# Shaping a nanobody against a 2Fe-2S domain protein

The target is a protein from Sphingomonadales that contains a 2Fe-2S iron-sulfur cluster binding domain. The sequence used here may be a single domain of it.

Target sequence: MTAPPADFVVRLARSGATVAVGPADTILRALARAGVHIPHNCTAGICGICETRVLAGEPLHRDQIIDRCTTGARHRIMPCCSRSRSAELVLDL

Starting nanobody: QVQLQESGGGSVQPGGSLTLSCAASGYTDSINVIGWFRQAPGKENEGVAAILLKVDYITYADSVKGRFTISRDNAKDTVYLRMNSLKPEDTAIYYCASGDYVGLDPEEYDYWGQGTQVTVSS

Folding the sequences together gives this model.
């Protein structure tokens, strides 16, 4: 048996590294513990500074900025508050 | 600018195999995603498989999972689509395309090859 599963995994497209994101964690915090720092300010999903491109996977949006009804929404994410519907997200980091 | 050229199409009997190649040239270091698409007469262009080249993240259409395999050869700037267990409904013109995002939506791809015909008939 492996360790208890993370809620999902983030893969960093520029380095190839993967970072597990647990149920009680945020993408932003999990990346920070792995040494990857995204610009941020509000961390509440209202300022947009942390916005990151999603190259693959299905984001679960919890921010107040991205229009979920647009096709472009699946290519954007606010890592400070949003999560993933898919087991893996690939971010342009 | 990126230029894409498909090859490897042809005719095969049901149950047969073919491997398509997509050779990239031009600004190949800028290519992020290669996707394979197909269009049969009277049907819409549909996504078959796609690969994010930097990390080998791959997706397939449900209709081809288990039968088709996408892969690449970094030394030759070439992406392959190995098609096994071919069926008459796989008959189509196959295209490779490049874009920034992994997916099976042809509208999200920027550069397209000329296409190669695959015919599966008894």
């Amino acid at each position: 048996m492996t360790a208890p599963p993370a809620d999902f995994v983030v893969r960093l497209a520029r380095s190839g590294a993967t970072v597990a994101v647990g149920p009680a964690d945020t993408i932003l915090r999990a990346l920070a513990r792995a040494g990857v720092h995204i610009p941020h300010n509000c961390t509440a999903g209202i300022c947009g500074i942390c916005e990151t491109r999603v190259l693959a996977g299905e984001p679960l949006h919890r921010d107040q900025i991205i229009d979920r009804c647009t096709t472009g929404a699946r290519h954007r994410i606010m890592p400070c508050c949003s999560r993933s519907r898919s087991a893996e997200l690939v971010l342009d980091l | 600018q990126v230029q894409l050229q498909e090859s490897g199409g042809g005719s095969v009997q049901p149950g047969g195999s073919l491997t398509l190649s997509c050779a990239a040239s031009g600004y190949t270091d800028s290519i992020n995603v290669i996707g394979w698409f197909r269009q049969a007469p009277g049907k819409e262009n549909e996504g078959v498989a796609a690969i994010l080249l930097k990390v080998d993240y791959i997706t397939y259409a449900d209709s081809v999972k288990g039968r088709f395999t996408i892969s690449r050869d970094n030394a030759k700037d070439t992406v392959y689509l190995r098609m096994n267990s071919l069926k008459p409904e796989d008959t189509a013109i196959y295209y490779c395309a490049s874009g920034d995002y992994v997916g099976l939506d042809p509208e999200e791809y920027d550069y397209w090859g000329q296409g190669t015909q695959v015919t599966v008939s008894s």

The site centres on the target's loop from Arg53 to Gly57, flanked by its helical residues Arg74 and His75 and by a patch that includes its Arg11, Ala13, Glu88 and Val90. The nanobody's CDR3 meets the loop and helix, while CDR2 reaches the patch. Numbering runs sequentially along each chain and follows no antibody scheme.

All structures and binding outcomes here come from computation, and none has been measured. Each round makes replacements in the working design, the best one so far.

## CDR3 and its neighbours at the central loop

What happens if the binder takes Asp100Leu and Glu108Asn together? Its Asp100 forms a salt bridge with target Arg53, and its Glu108 pairs with target Arg74 and hydrogen-bonds to His75. The modelled interface holds about level, and the working design stays. Both new side chains only graze the target, but binder Asp29 and Ile31 pick up contacts with target Arg14, which may offset the lost bridges.

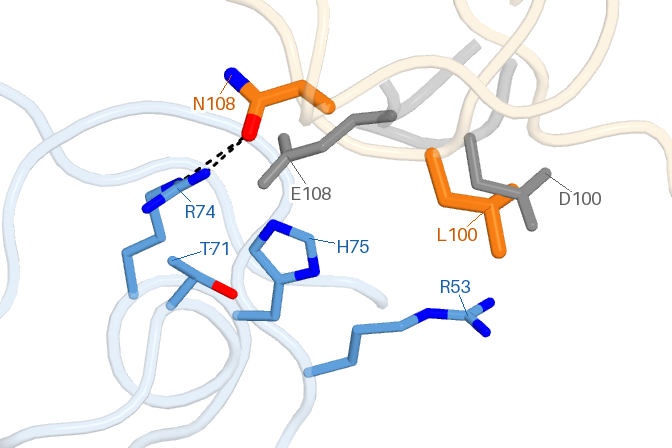
Asp100Leu and Glu108Asn near target Arg53, Arg74 and His75, with old side chains gray, new ones orange and target residues blue. These views use one predicted model apiece and draw its polar contacts as dashes; the description keeps to bonds found in a majority of the models.

How much does a hydroxyl matter? Tyr101Phe removes one from a binder residue that hydrogen-bonds to target Arg53 and lies against Val54, Leu55 and His75. Little changes in the modelled interface, so tyrosine stays. Phenylalanine loses the hydrogen bond but keeps the packing, suggesting that the ring does most of the work.

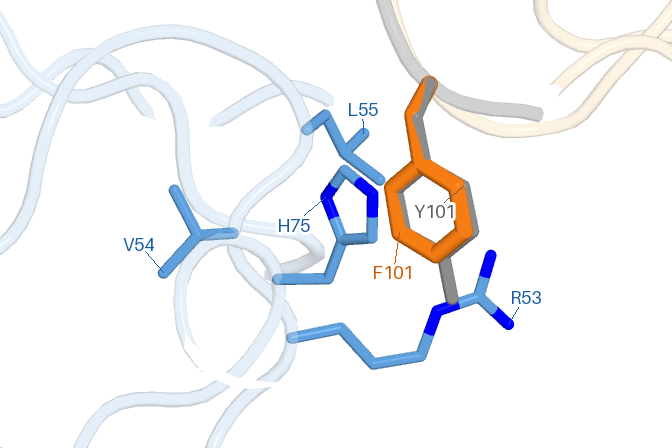
Tyr101Phe with target Arg53, Val54, Leu55 and His75.

What about more bulk, through Tyr101Trp and Val102Trp? Next to the ring contacts just described, binder Val102 makes a backbone-to-backbone hydrogen bond with target Leu55 and touches Ala56. The modelled interface deteriorates, and the pair is dropped. No reliable placement emerges for the binder. Adjacent tryptophans may crowd the loop, though neither can be blamed alone.

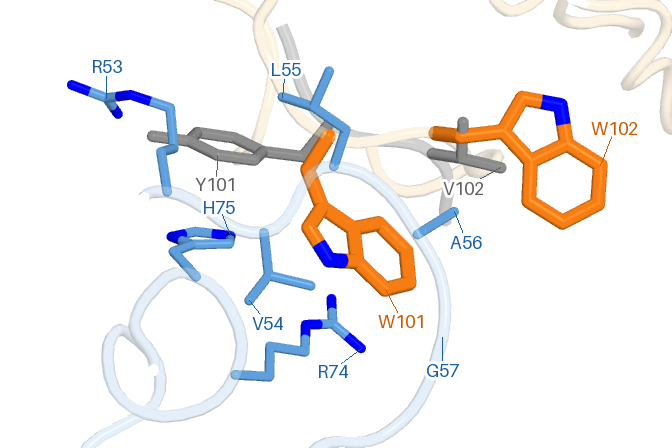
Tyr101Trp and Val102Trp with target Arg53 through Gly57, Arg74 and His75.

How do the aliphatic replacements Val55Ala and Val102Ile fare? Binder Val55 touches target Arg11 and Ala13, with a backbone hydrogen bond to Arg11, while binder Val102 holds target Leu55 and Ala56. Together they make the modelled interface deteriorate, and both valines stay. The binder's position becomes uncertain, leaving no contacts to show which change is responsible.

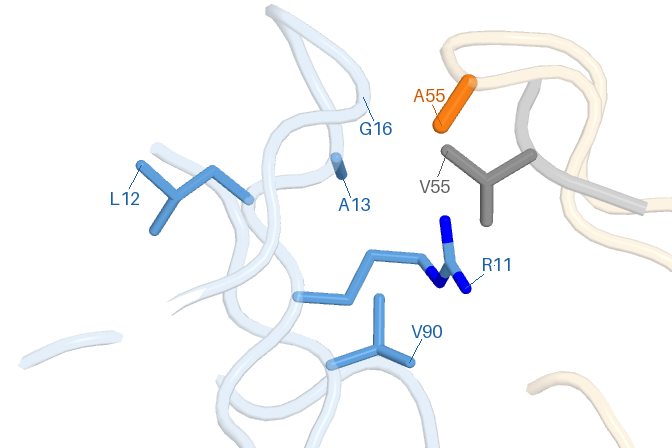
Val55Ala with target Arg11, Ala13, Gly16 and Val90.

What does Gly103Trp do, putting the largest side chain at a CDR3 position with no steady target contact? The modelled interface improves, and this becomes the working design. Trp103 lies against target Val54 through Gly57, Arg74 and His75, and hydrogen-bonds to the Gly57 backbone. The indole probably fills space between loop and helix, outweighing losses elsewhere, such as binder Val55's hold on target Arg11.

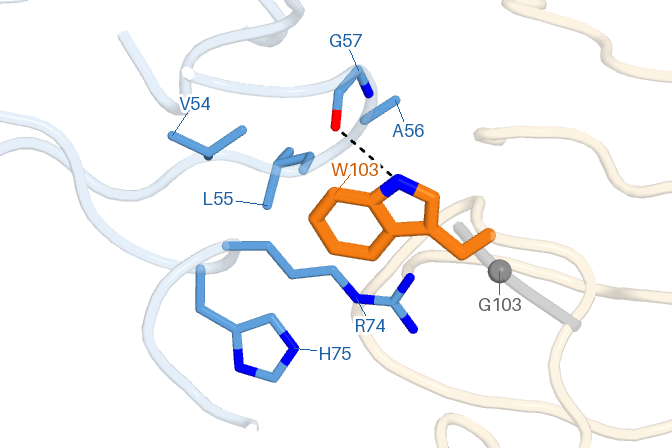
Gly103Trp with target Val54 through Gly57, Arg74 and His75.

## The CDR2 patch and the helix

Would a long, charged side chain suit CDR2? Val55Arg replaces a binder residue now resting against target Ala13, Ser15 and Gly16. Here the modelled interface deteriorates, so valine remains. Arginine hydrogen-bonds to the backbone of target Arg14 and keeps Ser15 and Gly16, but leaves Ala13. The new bond may not repay the cost of confining a flexible, charged chain.

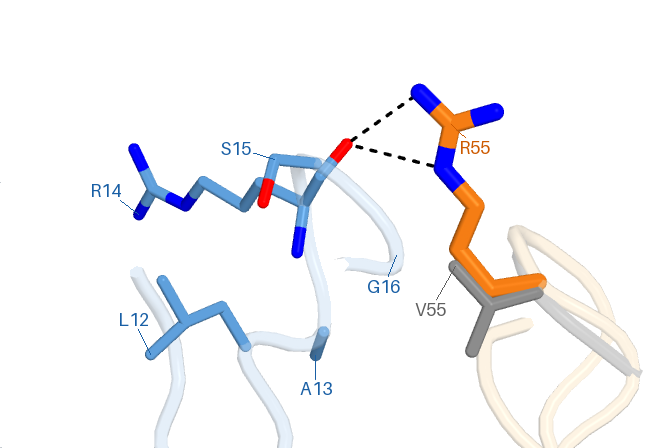
Val55Arg with target Leu12 through Gly16.

What if a negative charge moves from CDR3 to CDR2, through Tyr57Glu and Asp100Gln? Binder Tyr57 lies on target Arg11 and Val90, while binder Asp100 now only brushes target Arg53 and Leu55. The modelled interface deteriorates, and neither is kept. Glu57 forms a salt bridge with target Arg11 but sits near Glu88, and Gln100 stays peripheral. Repulsion between the glutamates and loss of the ring are plausible causes, although the replacements are not separated.

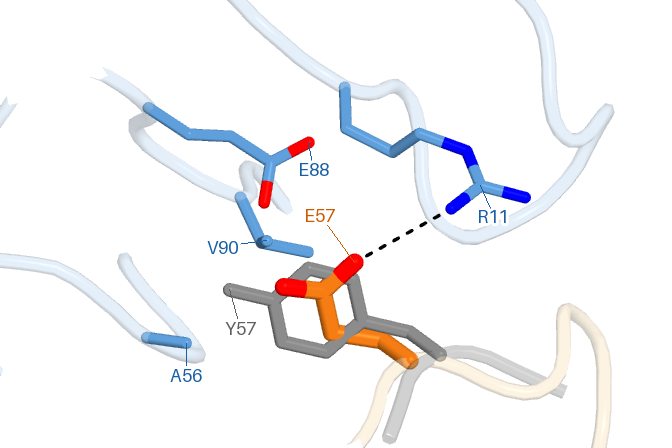
Tyr57Glu with target Arg11, Ala56, Glu88 and Val90.

Can an amide stand in for an acid? Glu108Gln neutralizes the binder residue that pairs with target Arg74 and hydrogen-bonds to His75. The modelled interface deteriorates sharply, and glutamate stays. The variant cannot be placed with confidence, which suggests that the charge matters in this design. Yet asparagine was tolerated here alongside Asp100Leu, before Trp103 arrived, so the need seems to depend on context.

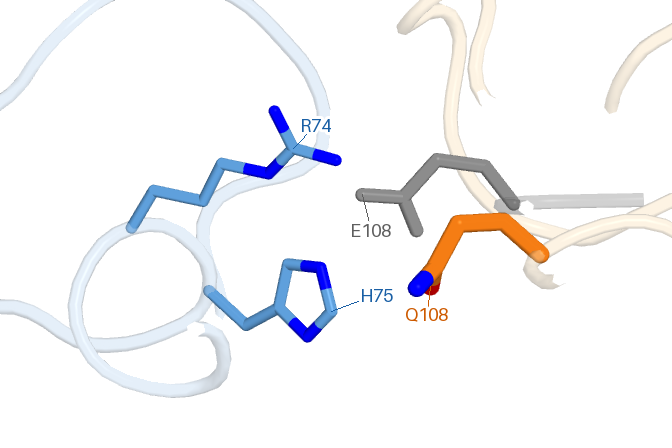
Glu108Gln with target Arg74 and His75.

What follows from Tyr57Leu with Asp105Thr? Binder Tyr57 covers target Arg11 and Val90, and in the working design binder Asp105 forms a salt bridge with target Arg74. A large deterioration of the modelled interface follows, and the pair is set aside. Leu57 keeps only Val90, while Thr105 offers Arg74 a hydrogen bond in place of the bridge. Lost ring packing, lost charge pairing or both could account for it.

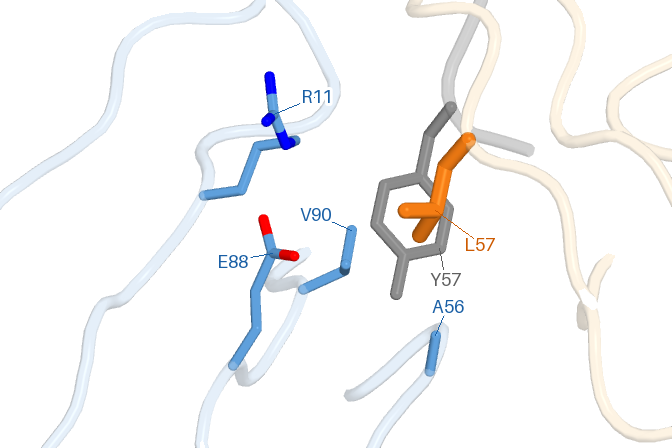
Tyr57Leu with target Arg11, Ala56, Glu88 and Val90.

## Around the target's Leu55

Is one aromatic side chain as good as another? Trp103Phe alters the binder residue that spans target Val54 through Gly57, Arg74 and His75. With phenylalanine the modelled interface deteriorates, so tryptophan is retained. The smaller ring still meets target Leu55, Ala56 and Arg74, but loses Val54, His75 and Gly57. Both the indole's breadth and its hydrogen-bonding NH probably contribute.

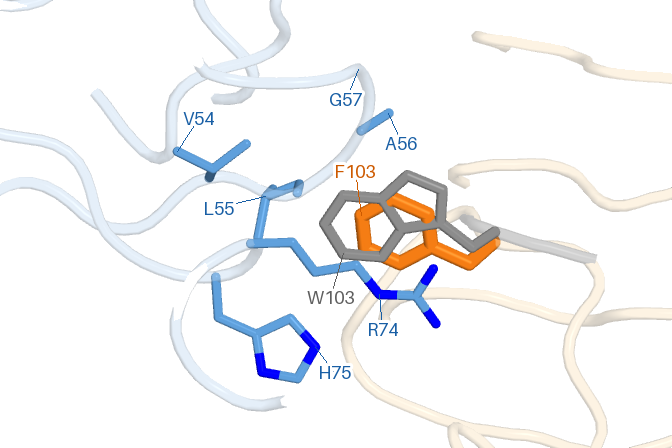
Trp103Phe with target Val54 through Gly57, Arg74 and His75.

How does the binder respond to Leu52Asp with Tyr101Phe? Its Leu52 touches target Ala13 and Leu55, and its Tyr101 lies against target Arg53, Val54, Leu55 and His75. The modelled interface deteriorates severely, and both are discarded. No dependable arrangement of the complex emerges. Because Tyr101Phe alone was neutral in the starting design, suspicion falls on the aspartate, which would put a charge among nonpolar neighbours.

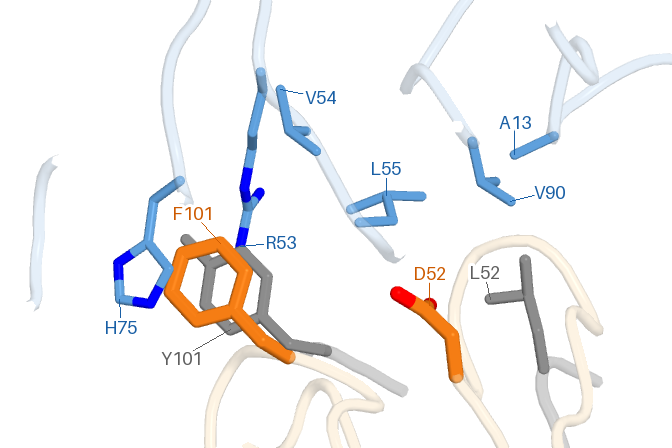
Leu52Asp and Tyr101Phe with target Ala13, Arg53, Val54, Leu55, His75 and Val90.

What comes of Asn32Arg in CDR1 together with Val102Leu? Binder Asn32 scarcely reaches target Leu55, while binder Val102 bonds to that residue's backbone and touches target Ala56. The modelled interface improves, and both enter the working design. Arg32 forms a salt bridge with target Asp92, despite lying near the positive Arg14 and Arg53. Leu102 keeps valine's contacts, and binder Tyr57 gains packing and a hydrogen bond with target Glu88. The new bridge is a plausible contributor, but the credit belongs to the pair.

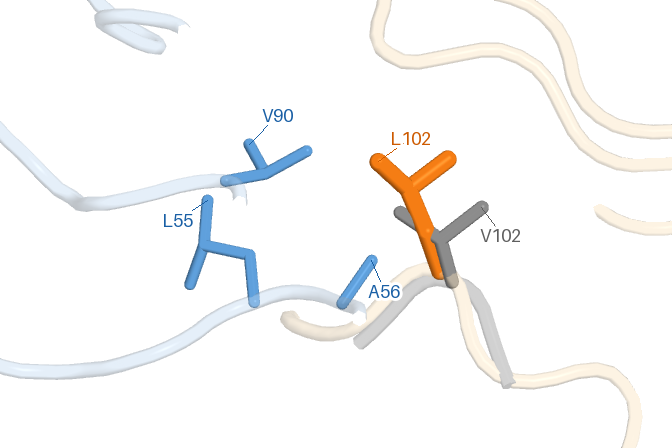
Val102Leu with target Leu55, Ala56 and Val90.

## From the target's Ala13 and Val90 across to its helix

Could a polar ring serve in CDR2? Leu52His replaces a binder residue that now rests on target Ala13. The modelled interface deteriorates steeply, and leucine stays. Histidine only skims target Leu55, while binder Lys54 loses target Arg14 and binder Val55 loses target Ser15 and Gly16. Leucine may therefore help seat the surrounding loop.

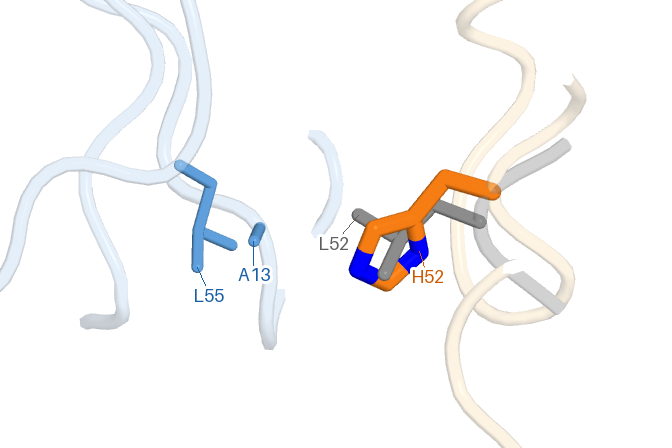
Leu52His with target Ala13 and Leu55.

What if Tyr57Trp is combined with the reversal Leu102Val? Binder Tyr57 contacts target Arg11, Glu88 and Val90, hydrogen-bonding to Glu88, and binder Leu102 holds target Leu55 and Ala56. The result is a deterioration of the modelled interface, so the working design stands. Trp57 keeps tyrosine's contacts and adds target Ala56, while Val102 keeps the backbone bond but loses Ala56. That exchange does not clearly explain the outcome.

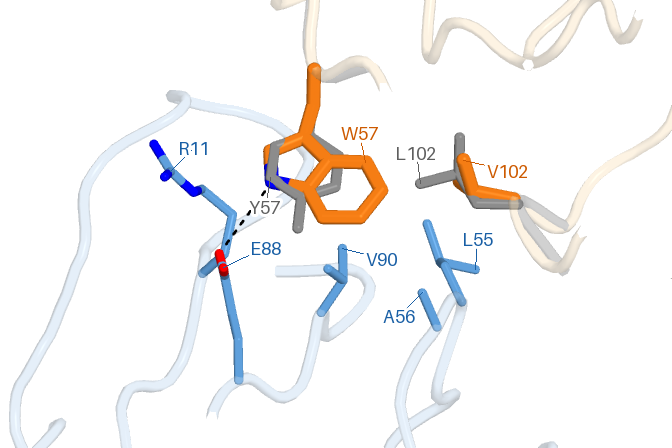
Tyr57Trp and Leu102Val with target Arg11, Leu55, Ala56, Glu88 and Val90.

How does CDR3 take Asp100Tyr and Trp103Pro? Binder Asp100 again pairs with target Arg53, and binder Trp103 lies between the target's loop and helix. The modelled interface deteriorates greatly, and neither is carried forward. The binder has no trustworthy position on the target. Proline removes the indole and constrains the backbone, a likely cause given the phenylalanine result, though losing the aspartate may add to it.

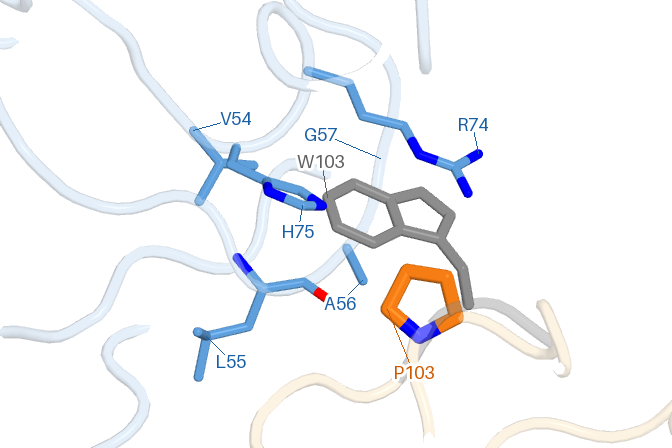
Trp103Pro, with the variant laid onto the earlier design's pose, beside target Val54 through Gly57, Arg74 and His75.

Does the position of a branch matter? Leu52Ile exchanges the binder's leucine, which touches target Ala13, for its isomer. The modelled interface deteriorates, and leucine is kept. Isoleucine makes only glancing contact with target Ala13, Leu55 and Val90, and binder Lys54 loses target Arg14. Shape seems to count here as well as hydrophobicity.

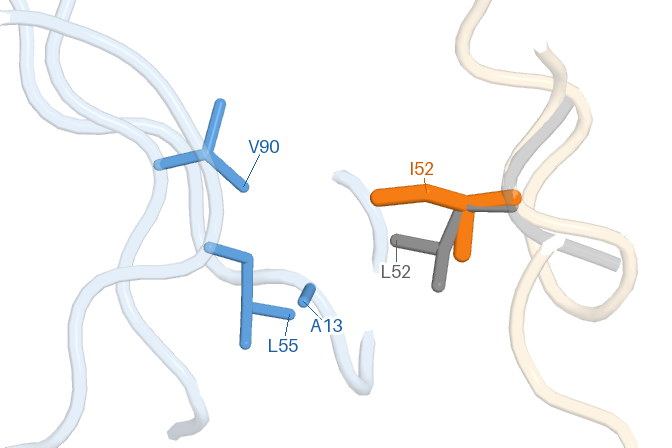
Leu52Ile with target Ala13, Leu55 and Val90.

What does Tyr57Phe do to a binder residue that hydrogen-bonds to target Glu88 and lies against it, Arg11 and Val90? The modelled interface is essentially unchanged, and tyrosine remains. Phenylalanine gives up target Glu88, keeps Arg11 and Val90, and adds Leu12 and Gly16. The hydroxyl appears dispensable, perhaps because the new packing compensates.

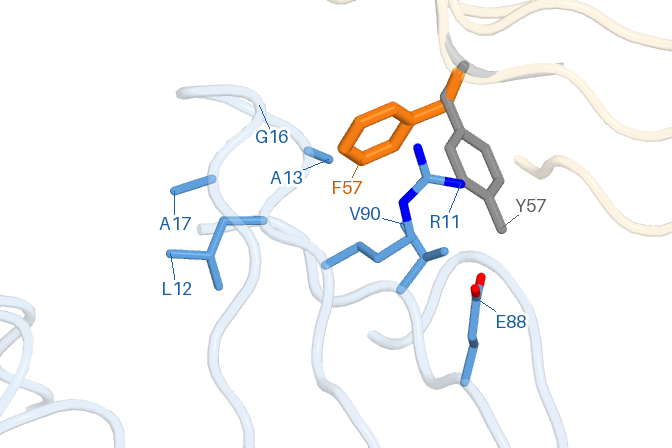
Tyr57Phe with target Arg11, Leu12, Gly16, Glu88 and Val90.

## The interface as a whole

The best design carries Gly103Trp, Asn32Arg and Val102Leu. Its modelled interface is greatly improved over the start, and is predicted with moderate confidence.

Final sequence: QVQLQESGGGSVQPGGSLTLSCAASGYTDSIRVIGWFRQAPGKENEGVAAILLKVDYITYADSVKGRFTISRDNAKDTVYLRMNSLKPEDTAIYYCASGDYLWLDPEEYDYWGQGTQVTVSS

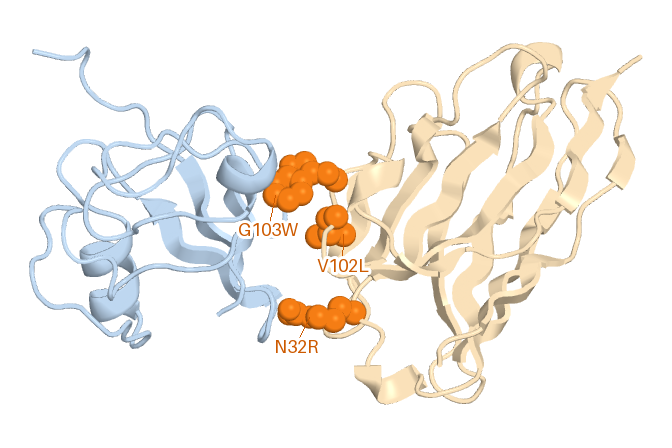
The whole final complex, with the target pale blue, the binder pale orange and the side chains that differ from the start as orange spheres.

So what does this target want from a binder? In CDR3, the predictions favor tryptophan at 103, spanning the target's loop and helix and bonding to its Gly57 backbone. Beside it they favor a six-membered aromatic ring at binder position 101, and a backbone hydrogen bond from 102 to target Leu55. Leucine at 102 is favored in combination with arginine at 32, which reaches target Asp92.

Around this core, binder acids at 100, 105 and 108 meet target Arg53 and Arg74. The case is clearest for Glu108 once Trp103 is present, since the other acids change only alongside another replacement. In CDR2, the predictions favor leucine at 52, valine at 55, and tyrosine or phenylalanine at 57, over target Arg11 and Val90.

They count against shrinking the binder's Trp103, neutralizing its Glu108 in that setting, placing tryptophans at both 101 and 102, putting arginine at 55, or giving position 52 a polar or differently branched side chain.